# Reshaping a minibinder's interface with the exonuclease DinG

The starting design is a 67-residue minibinder that lays its first and third helices against the 3'-5' exonuclease DinG from Enterobacteriaceae, or possibly one domain of it. No binder here has been made or tested; all structures and binding effects are predictions.

Target: MARQAYDWLSLAPLFLDTETTGLDNTAEALEIGLTDAAGQVVFETRLKPTVAIGAQAAAVHGISEQALCGAPSWTDVARQLRHAIGDRPVIIFNARFDIRILKQTAAAHSDPADWLEELMR

Starting design: MSVKERVEELMRAAWRDLEKAKDKREAVEVVERFRRRVSTIDYDDDTSEAVLRFIRLLRRRVERFSQ

A model of the two together, with the target as the first chain:
């Protein structure tokens, strides 16, 4: 039906941010936050990385490896994140960095995560 | 306040105002006000891309209003 193609809620943006183990080509996401236009948290999770947290990164966000004990891995988080986004557009201010980090995180779990690049469109 | 935070605040305010708009004229005014406000901010390429994407979202929402 034409009304479903124009669902007003599906146009409402979500804002995505990450915290990371570092900045380099081995860095992984260790926290993902998704908020709506009102600033309400829609989805938030920590992740257990496969690499150590760099000292500079820890100094910025204050997240210790101990705080990530028991946190889910990318495999569980990816499906939940994709579901939480649904068809809604996502705004990412540091998009090249955040998308690269998320893809590096997925790659550590053998997930090509091609859908992450679709968020840029 | 950082540039990113300032731009994000403007985006959130613009979307909230757009949700309250009663007709296309008001919706267009919201978009034009957002464009005016962000034009005064000196931001980097990544932020510029986020701004352009957000303007496209605003315009798509405006198109949902009948003439």
């Amino acid at each position: 039906m034409a009304r479903q193609a124009y669902d007003w809620l599906s146009l409402a943006p979500l804002f995505l941010d990450t915290e990371t183990t570092g900045l380099d080509n081995t860095a992984e996401a260790l926290e993902i936050g998704l908020t709506d236009a009102a600033g309400q948290v829609v989805f938030e999770t920590r992740l257990k990385p496969t690499v150590a947290i760099g000292a500079q990164a820890a100094a910025v966000h204050g997240i210790s490896e101990q705080a990530l004990c028991g946190a889910p891995s990318w495999t569980d988080v990816a499906r939940q994140l994709r579901h939480a986004i649904g068809d809604r557009p996502v705004i990412i201010f540091n998009a090249r960095f955040d998308i690269r980090i998320l893809k590096q995180t997925a790659a550590a779990h053998s997930d090509p995560a091609d859908w992450l690049e679709e968020l840029m469109r | 306040m950082s540039v990113k935070e300032r731009v994000e605040e403007l985006m959130r305010a613009a979307w909230r105002d757009l949700e309250k708009a009663k007709d296309k004229r008001e919706a267009v005014e919201v978009v034009e006000r957002f464009r005016r406000r962000v034009s005064t901010i000196d931001y980097d390429d990544d932020t510029s891309e986020a701004v352009l994407r957000f303007i496209r979202l605003l315009r798509r929402r405006v198109e949902r209003f009948s003439q």

Helix 1 covers target Phe93 and Phe15 and reaches the loops at Pro13 and Ala37. Helix 3 runs from target Arg96, past Ile91, to Trp8 and Leu11. Each mutant is built on and compared with the template, meaning the best design so far.

## Helix 1 and the edges of the site

The first mutant changes glutamate 8 to phenylalanine, arginine 12 to glutamate and glutamate 49 to tryptophan. Binder Glu8 rests on target Phe15 and Phe93, Arg12 hydrogen-bonds to target Thr35 and the backbone of Asp36 and Ala37, and Glu49 pairs with target Arg96. Together the edits are expected to hurt. Phe8 and Glu12 both reach target Gly39, but the arginine's bonds vanish and Trp49 finds no steady partner. The lost polar contacts probably outweigh the gains.

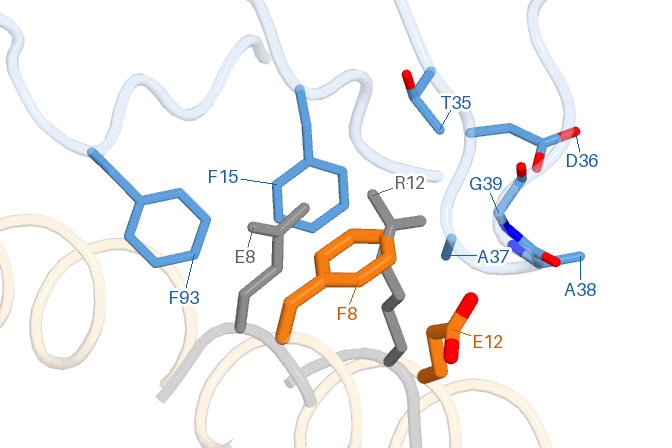
Arginine 12 to glutamate and glutamate 8 to phenylalanine, with old side chains gray, new ones orange, and target residues including Phe15 and Gly39 blue. Here and below, any dashes link polar atoms that lie close in one sampled model; the text follows the consensus of the predictions, so the two can differ.

Binder Trp15 lies across target Leu11, Ala12, Pro13 and Ala37, while Arg61 and Arg64 lean on target Trp8 and Leu11. Changing tryptophan 15 to threonine, arginine 61 to threonine and arginine 64 to glutamine is expected to hurt badly. Thr15 keeps only target Ala37 and the other two disengage, likely leaving this hydrophobic patch uncovered.

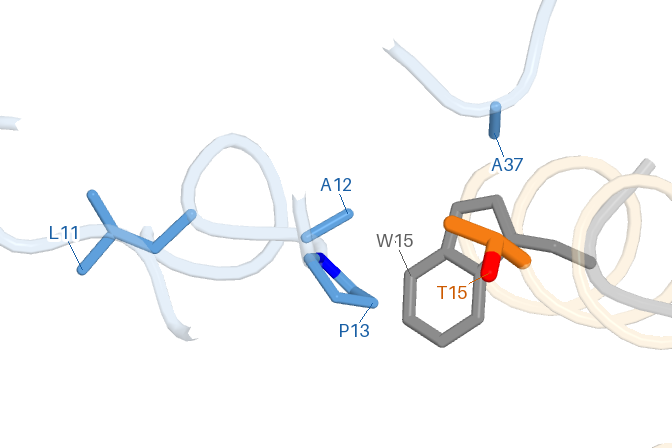
Tryptophan 15 to threonine, beside target Leu11, Pro13 and Ala37.

A single edit, arginine 12 to valine, replaces the side chain bonded to target Thr35, Asp36 and Ala37. It is expected to hurt greatly. Val12 touches only target Ala37, and helix 3 loses contacts too. In this background, valine seems to offer too little in exchange.

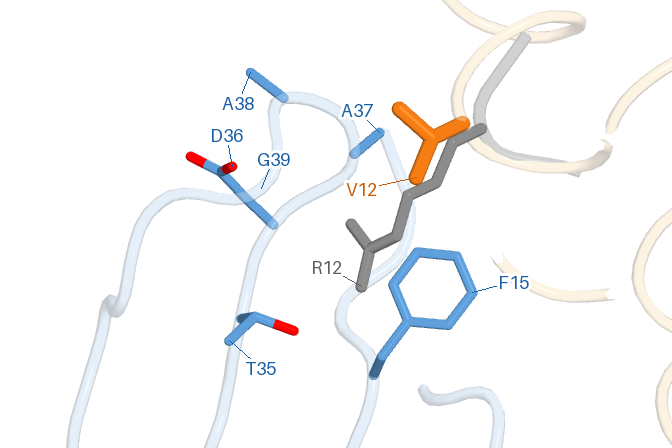
Arginine 12 to valine, near target Thr35, Asp36 and Ala37.

Arginine 12 to isoleucine replaces the same hydrogen-bonding residue, while glutamate 49 to aspartate shortens a partner of target Arg96. Predicted binding is about unchanged, and the template stays. Asp49 keeps the salt bridge, and Ile12 meets target Ala37 and Ala38, so nonpolar contact may compensate for the missing bonds.

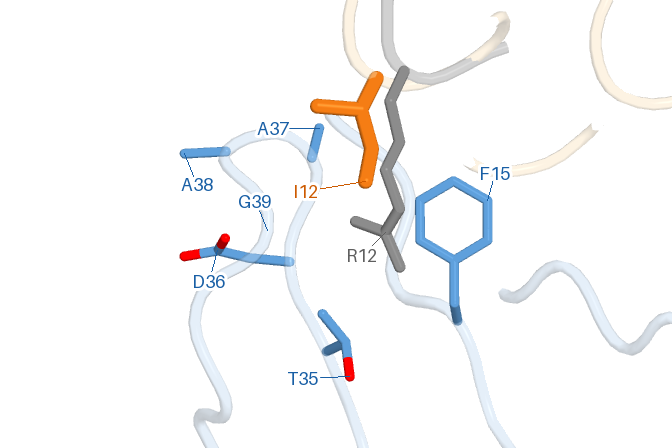
Arginine 12 to isoleucine, near target Ala37 and Ala38.

Arginine 16 to glycine removes a helix 1 side chain that has no lasting contact with the target. The edit is expected to help, and it enters the template. Gly16 has no steady contact either, so the contacts do not explain the gain.

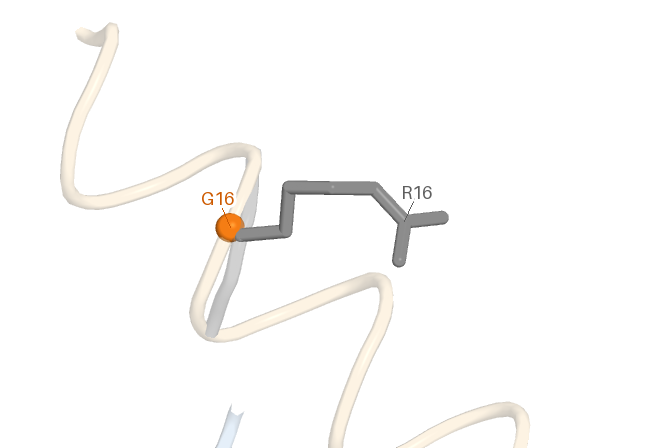
Arginine 16 to glycine, with no target residue close enough to draw.

## The central hydrophobic surface

The next mutant changes methionine 11 to isoleucine, tryptophan 15 to isoleucine and arginine 61 to valine. The old residues cover, respectively, target Phe15 and Phe93, the Pro13 patch, and Trp8 and Leu11. The combination is expected to hurt severely. The binder can no longer be placed reliably, perhaps because short, branched side chains cannot span these surfaces.

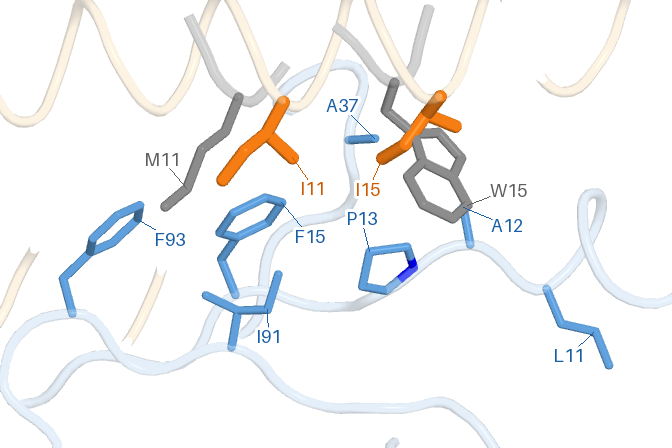
Tryptophan 15 to isoleucine and methionine 11 to isoleucine, with target Pro13, Phe15 and Phe93.

On helix 3, Ala50 sits against target Phe93, and Arg53 hydrogen-bonds to the target backbone at Val90 and Leu119 through Arg121. Alanine 50 to methionine with arginine 53 to leucine is expected to hurt greatly. No dependable binding arrangement emerges. Leucine's side chain cannot hydrogen-bond and methionine may crowd the interface; either could be responsible.

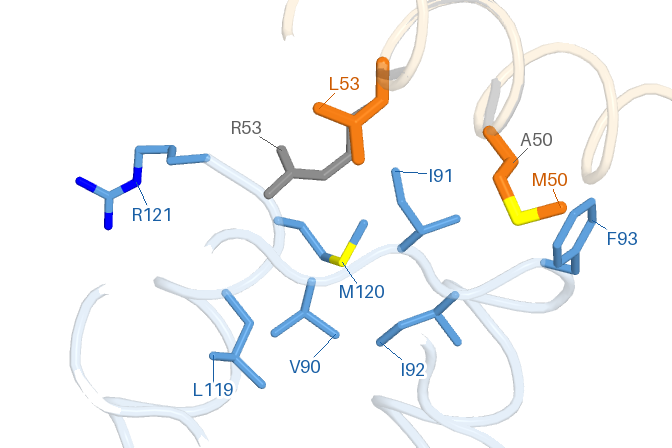
Arginine 53 to leucine and alanine 50 to methionine, laid onto the template's pose beside target Val90, Phe93 and Met120.

Valine 7 to isoleucine and alanine 50 to phenylalanine enlarge residues that touch target Phe93. This pair is expected to hurt badly. Phe50 reaches target Ile91, Ile92 and Phe93, but binder Ile7 only grazes Phe93, and binder Glu8 and Met11 lose it. The added bulk plausibly pushes helix 1 off that ring.

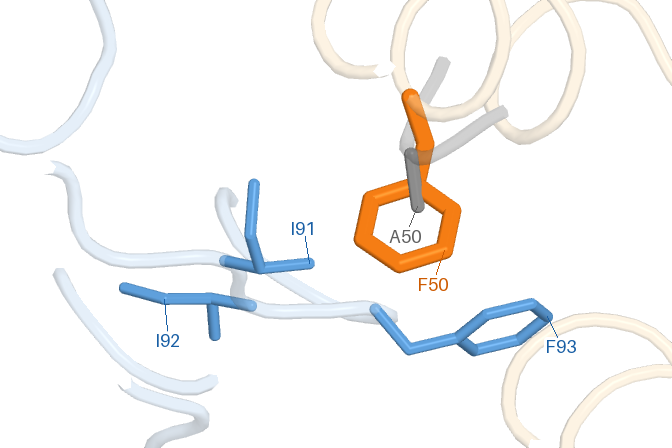
Alanine 50 to phenylalanine, against target Ile91, Ile92 and Phe93.

## Along helix 3

Binder Leu57 contacts target Pro89 and Ile91, and Arg61 contacts target Trp8 and Leu11. Changing leucine 57 to tyrosine and arginine 61 to leucine is expected to hurt a great deal. Tyr57 gains a hydrogen bond to the backbone of target Leu11 but leaves Ile91, while Leu61 retains only target Leu11. The tyrosine may fit poorly, though its effect is not isolated.

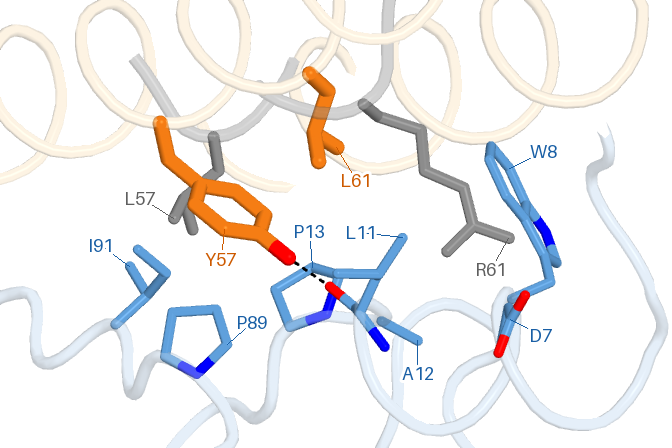
Leucine 57 to tyrosine and arginine 61 to leucine, with target Trp8, Leu11, Pro89 and Ile91.

Aspartate 46 to serine replaces a salt-bridge partner of target Arg96, and arginine 61 to alanine shortens the side chain over target Trp8 and Leu11. The edits are expected to help, and both carry forward. Ser46 hydrogen-bonds to the backbone of target Phe93 and touches Asn94, while Ala61 still meets target Trp8. A short backbone bond may be worth more here than the salt bridge, especially as binder Glu49 already serves Arg96.

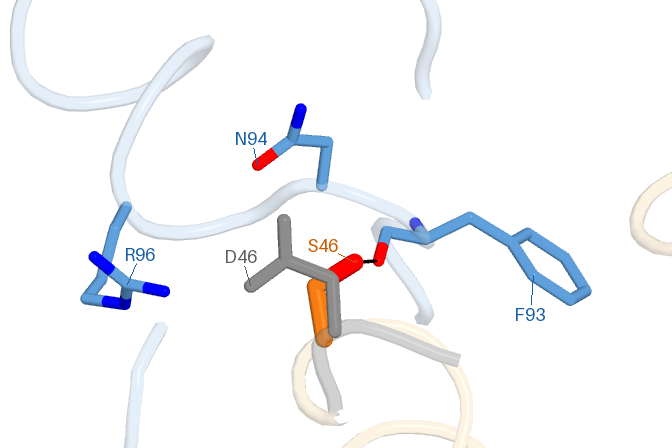
Aspartate 46 to serine, beside target Phe93, Asn94 and Arg96.

## Around target Thr35 and Ala37

Arginine 12 to isoleucine returns with aspartate 44 to serine. Arg12 still bonds to target Thr35, Asp36 and Ala37, whereas Asp44, in a binder loop, has no steady partner. The expected effect is neutral, so neither edit is kept. Ile12 again settles on target Ala37 and Ala38, apparently an even trade, and Ser44 stays unengaged.

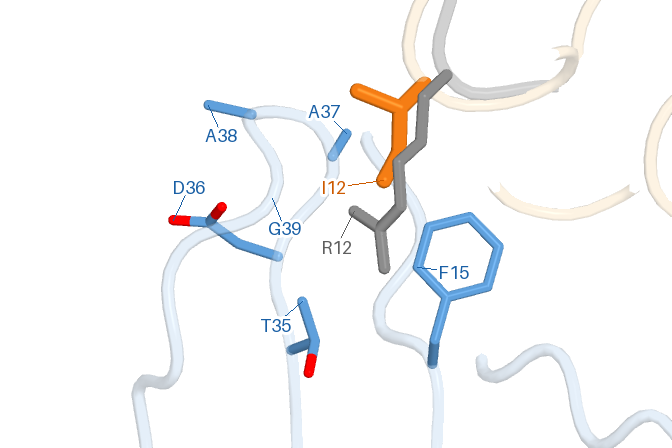
Arginine 12 to isoleucine, facing target Thr35 through Gly39.

Another mutant combines glutamate 8 to lysine, arginine 12 to isoleucine and arginine 60 to glutamate. Glu8 lies on target Phe15 and Phe93 near the similarly charged Asp17, Arg12 holds its usual hydrogen bonds, and Arg60 touches target Leu11. This set is expected to help and becomes the template. Lys8 keeps the aromatic contacts and bonds to target Thr35, Ile12 spans target Ala37 through Gly39, and Glu60 stays on target Leu11. Lysine may relieve charge repulsion while taking over an arginine bond, although no edit can be credited alone.

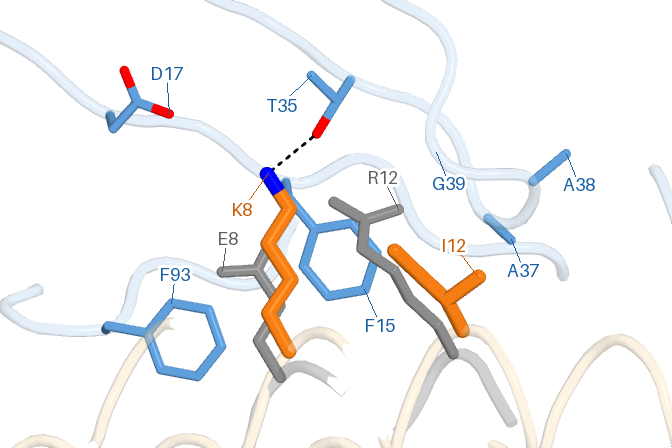
Arginine 12 to isoleucine and glutamate 8 to lysine, with target Asp17, Thr35 and Ala37.

Ile12 now covers that target loop, and Arg53 bonds to the backbone of target Val90, Leu119 and Arg121. Isoleucine 12 to valine with arginine 53 to lysine is expected to make little difference, and the template stands. Lys53 preserves those bonds, suggesting that either long, positive side chain serves. Val12 reaches target Ala38 as well as Ala37, and may be tolerated this time because binder Lys8 now holds target Thr35.

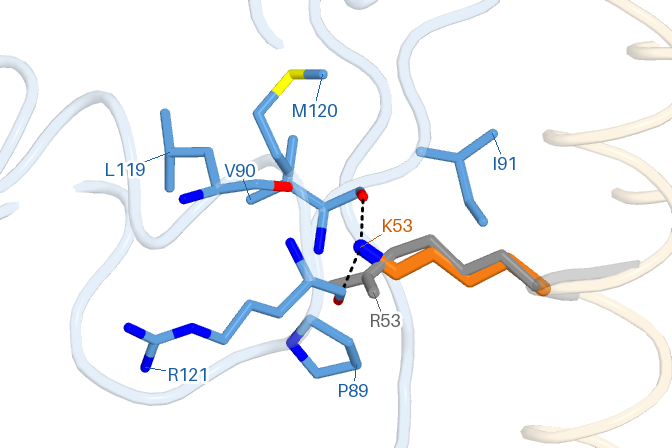
Arginine 53 to lysine, beside target Val90, Leu119 and Arg121.

## Around target Trp8 and Leu11

Next come methionine 11 to phenylalanine, serine 46 to aspartate and arginine 64 to leucine. Met11 covers target Phe15 and Phe93, Ser46 bonds to the latter's backbone, and Arg64 touches target Leu11. The trio is expected to hurt severely. Leu64 spreads onto target Asp7 and Trp8, and Asp46 trades the backbone bond for its old salt bridge. Phe11 leaves target Phe93 for Pro13, and binder Lys8 and Ile12 lose contacts, hinting that helix 1 is displaced.

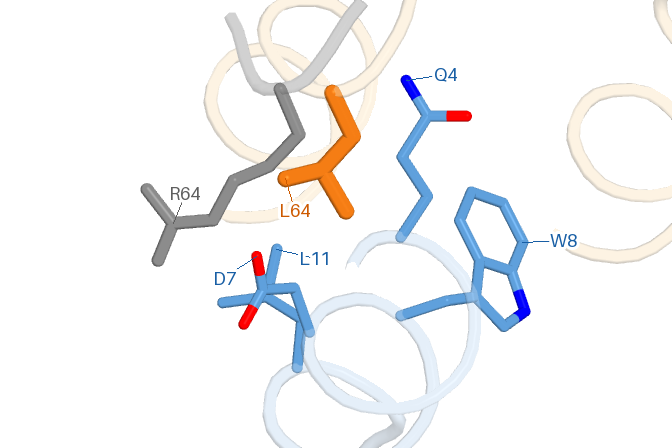
Arginine 64 to leucine, near target Asp7, Trp8 and Leu11.

Alanine 61 to arginine restores the starting residue where alanine only brushes target Trp8 and Leu11. It is expected neither to help nor to hurt, so alanine stays. Arg61 merely skims target Leu9 and Ser10. This suggests that Ser46 drove the earlier paired gain, though the background has since changed.

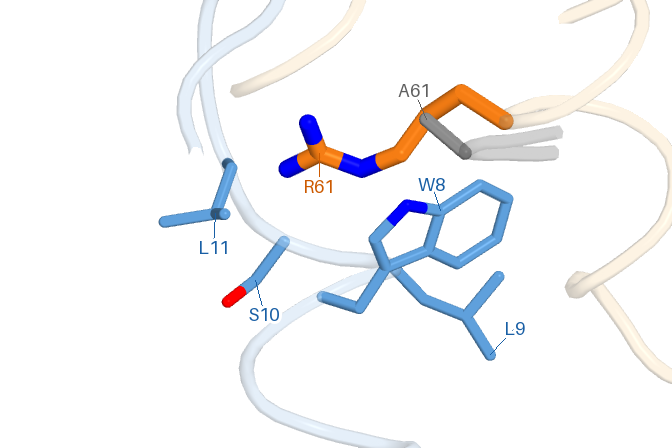
Alanine 61 to arginine, beside target Trp8 through Leu11.

Glutamate 19 to methionine alters a helix 1 residue resting on target Trp8. No appreciable change in binding is expected, and the edit is not kept. Met19 adds contact with target Ala5, perhaps too peripheral to matter.

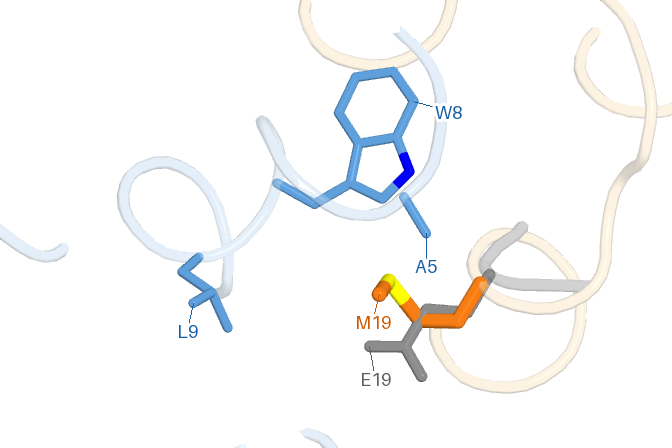
Glutamate 19 to methionine, with target Ala5, Trp8 and Leu9.

Binder Leu18 grazes target Trp8, Leu57 nestles among target Pro13, Pro89 and Ile91, and Glu60 meets target Leu11. Changing leucine 18 to tyrosine, leucine 57 to tryptophan and glutamate 60 to proline is expected to hurt greatly. The binder's placement becomes uncertain. Proline probably disrupts helix 3, and the large rings may not fit.

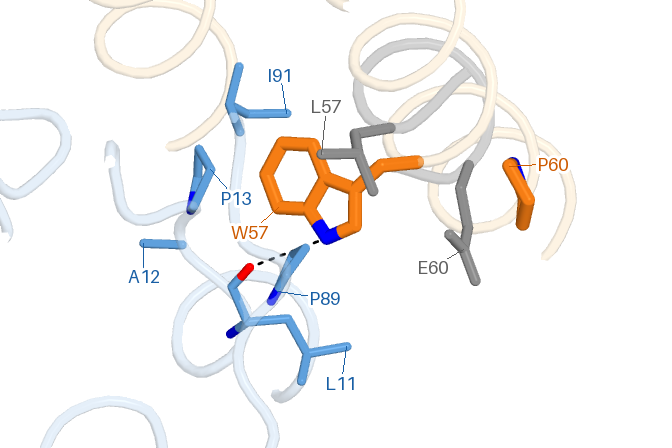
Leucine 57 to tryptophan and glutamate 60 to proline, near target Leu11, Pro13 and Pro89.

## The whole interface

The best design carries arginine 16 to glycine, aspartate 46 to serine, arginine 61 to alanine, glutamate 8 to lysine, arginine 12 to isoleucine and arginine 60 to glutamate. Together they are expected to help greatly relative to the start, and the interface is predicted with confidence.

Final design: MSVKERVKELMIAAWGDLEKAKDKREAVEVVERFRRRVSTIDYDDSTSEAVLRFIRLLREAVERFSQ

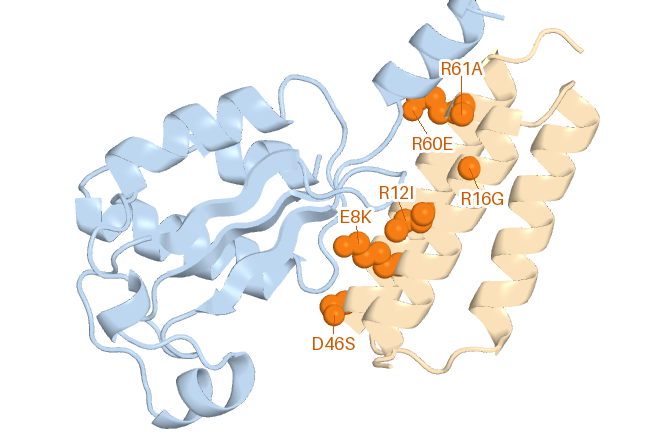
The final complex, with the target pale blue, the binder pale orange and side chains that differ from the start as orange spheres.

The predictions favor a closely fitted hydrophobic center: binder Val7, a flexible Met11 and a small Ala50 around target Phe93, a broad Trp15 over target Leu11 and Pro13, and a medium-sized Leu57 against target Pro89 and Ile91. These preferences are inferred from mutants with several edits.

Around that center, they favor hydrogen-bond donors: lysine at binder position 8 for target Thr35, and serine at 46 and arginine or lysine at 53 for the target backbone. An acidic residue at 49 pairs with target Arg96. Position 12 accepts arginine or isoleucine, with valine tolerated only in the later background, while positions 19, 44 and 61 appear permissive.

The predictions disfavor extra bulk at binder positions 11, 50 and 57, shrinking Trp15, a nonpolar residue at 53, and proline within helix 3. New contacts at the rim do not appear to repay disturbing the center.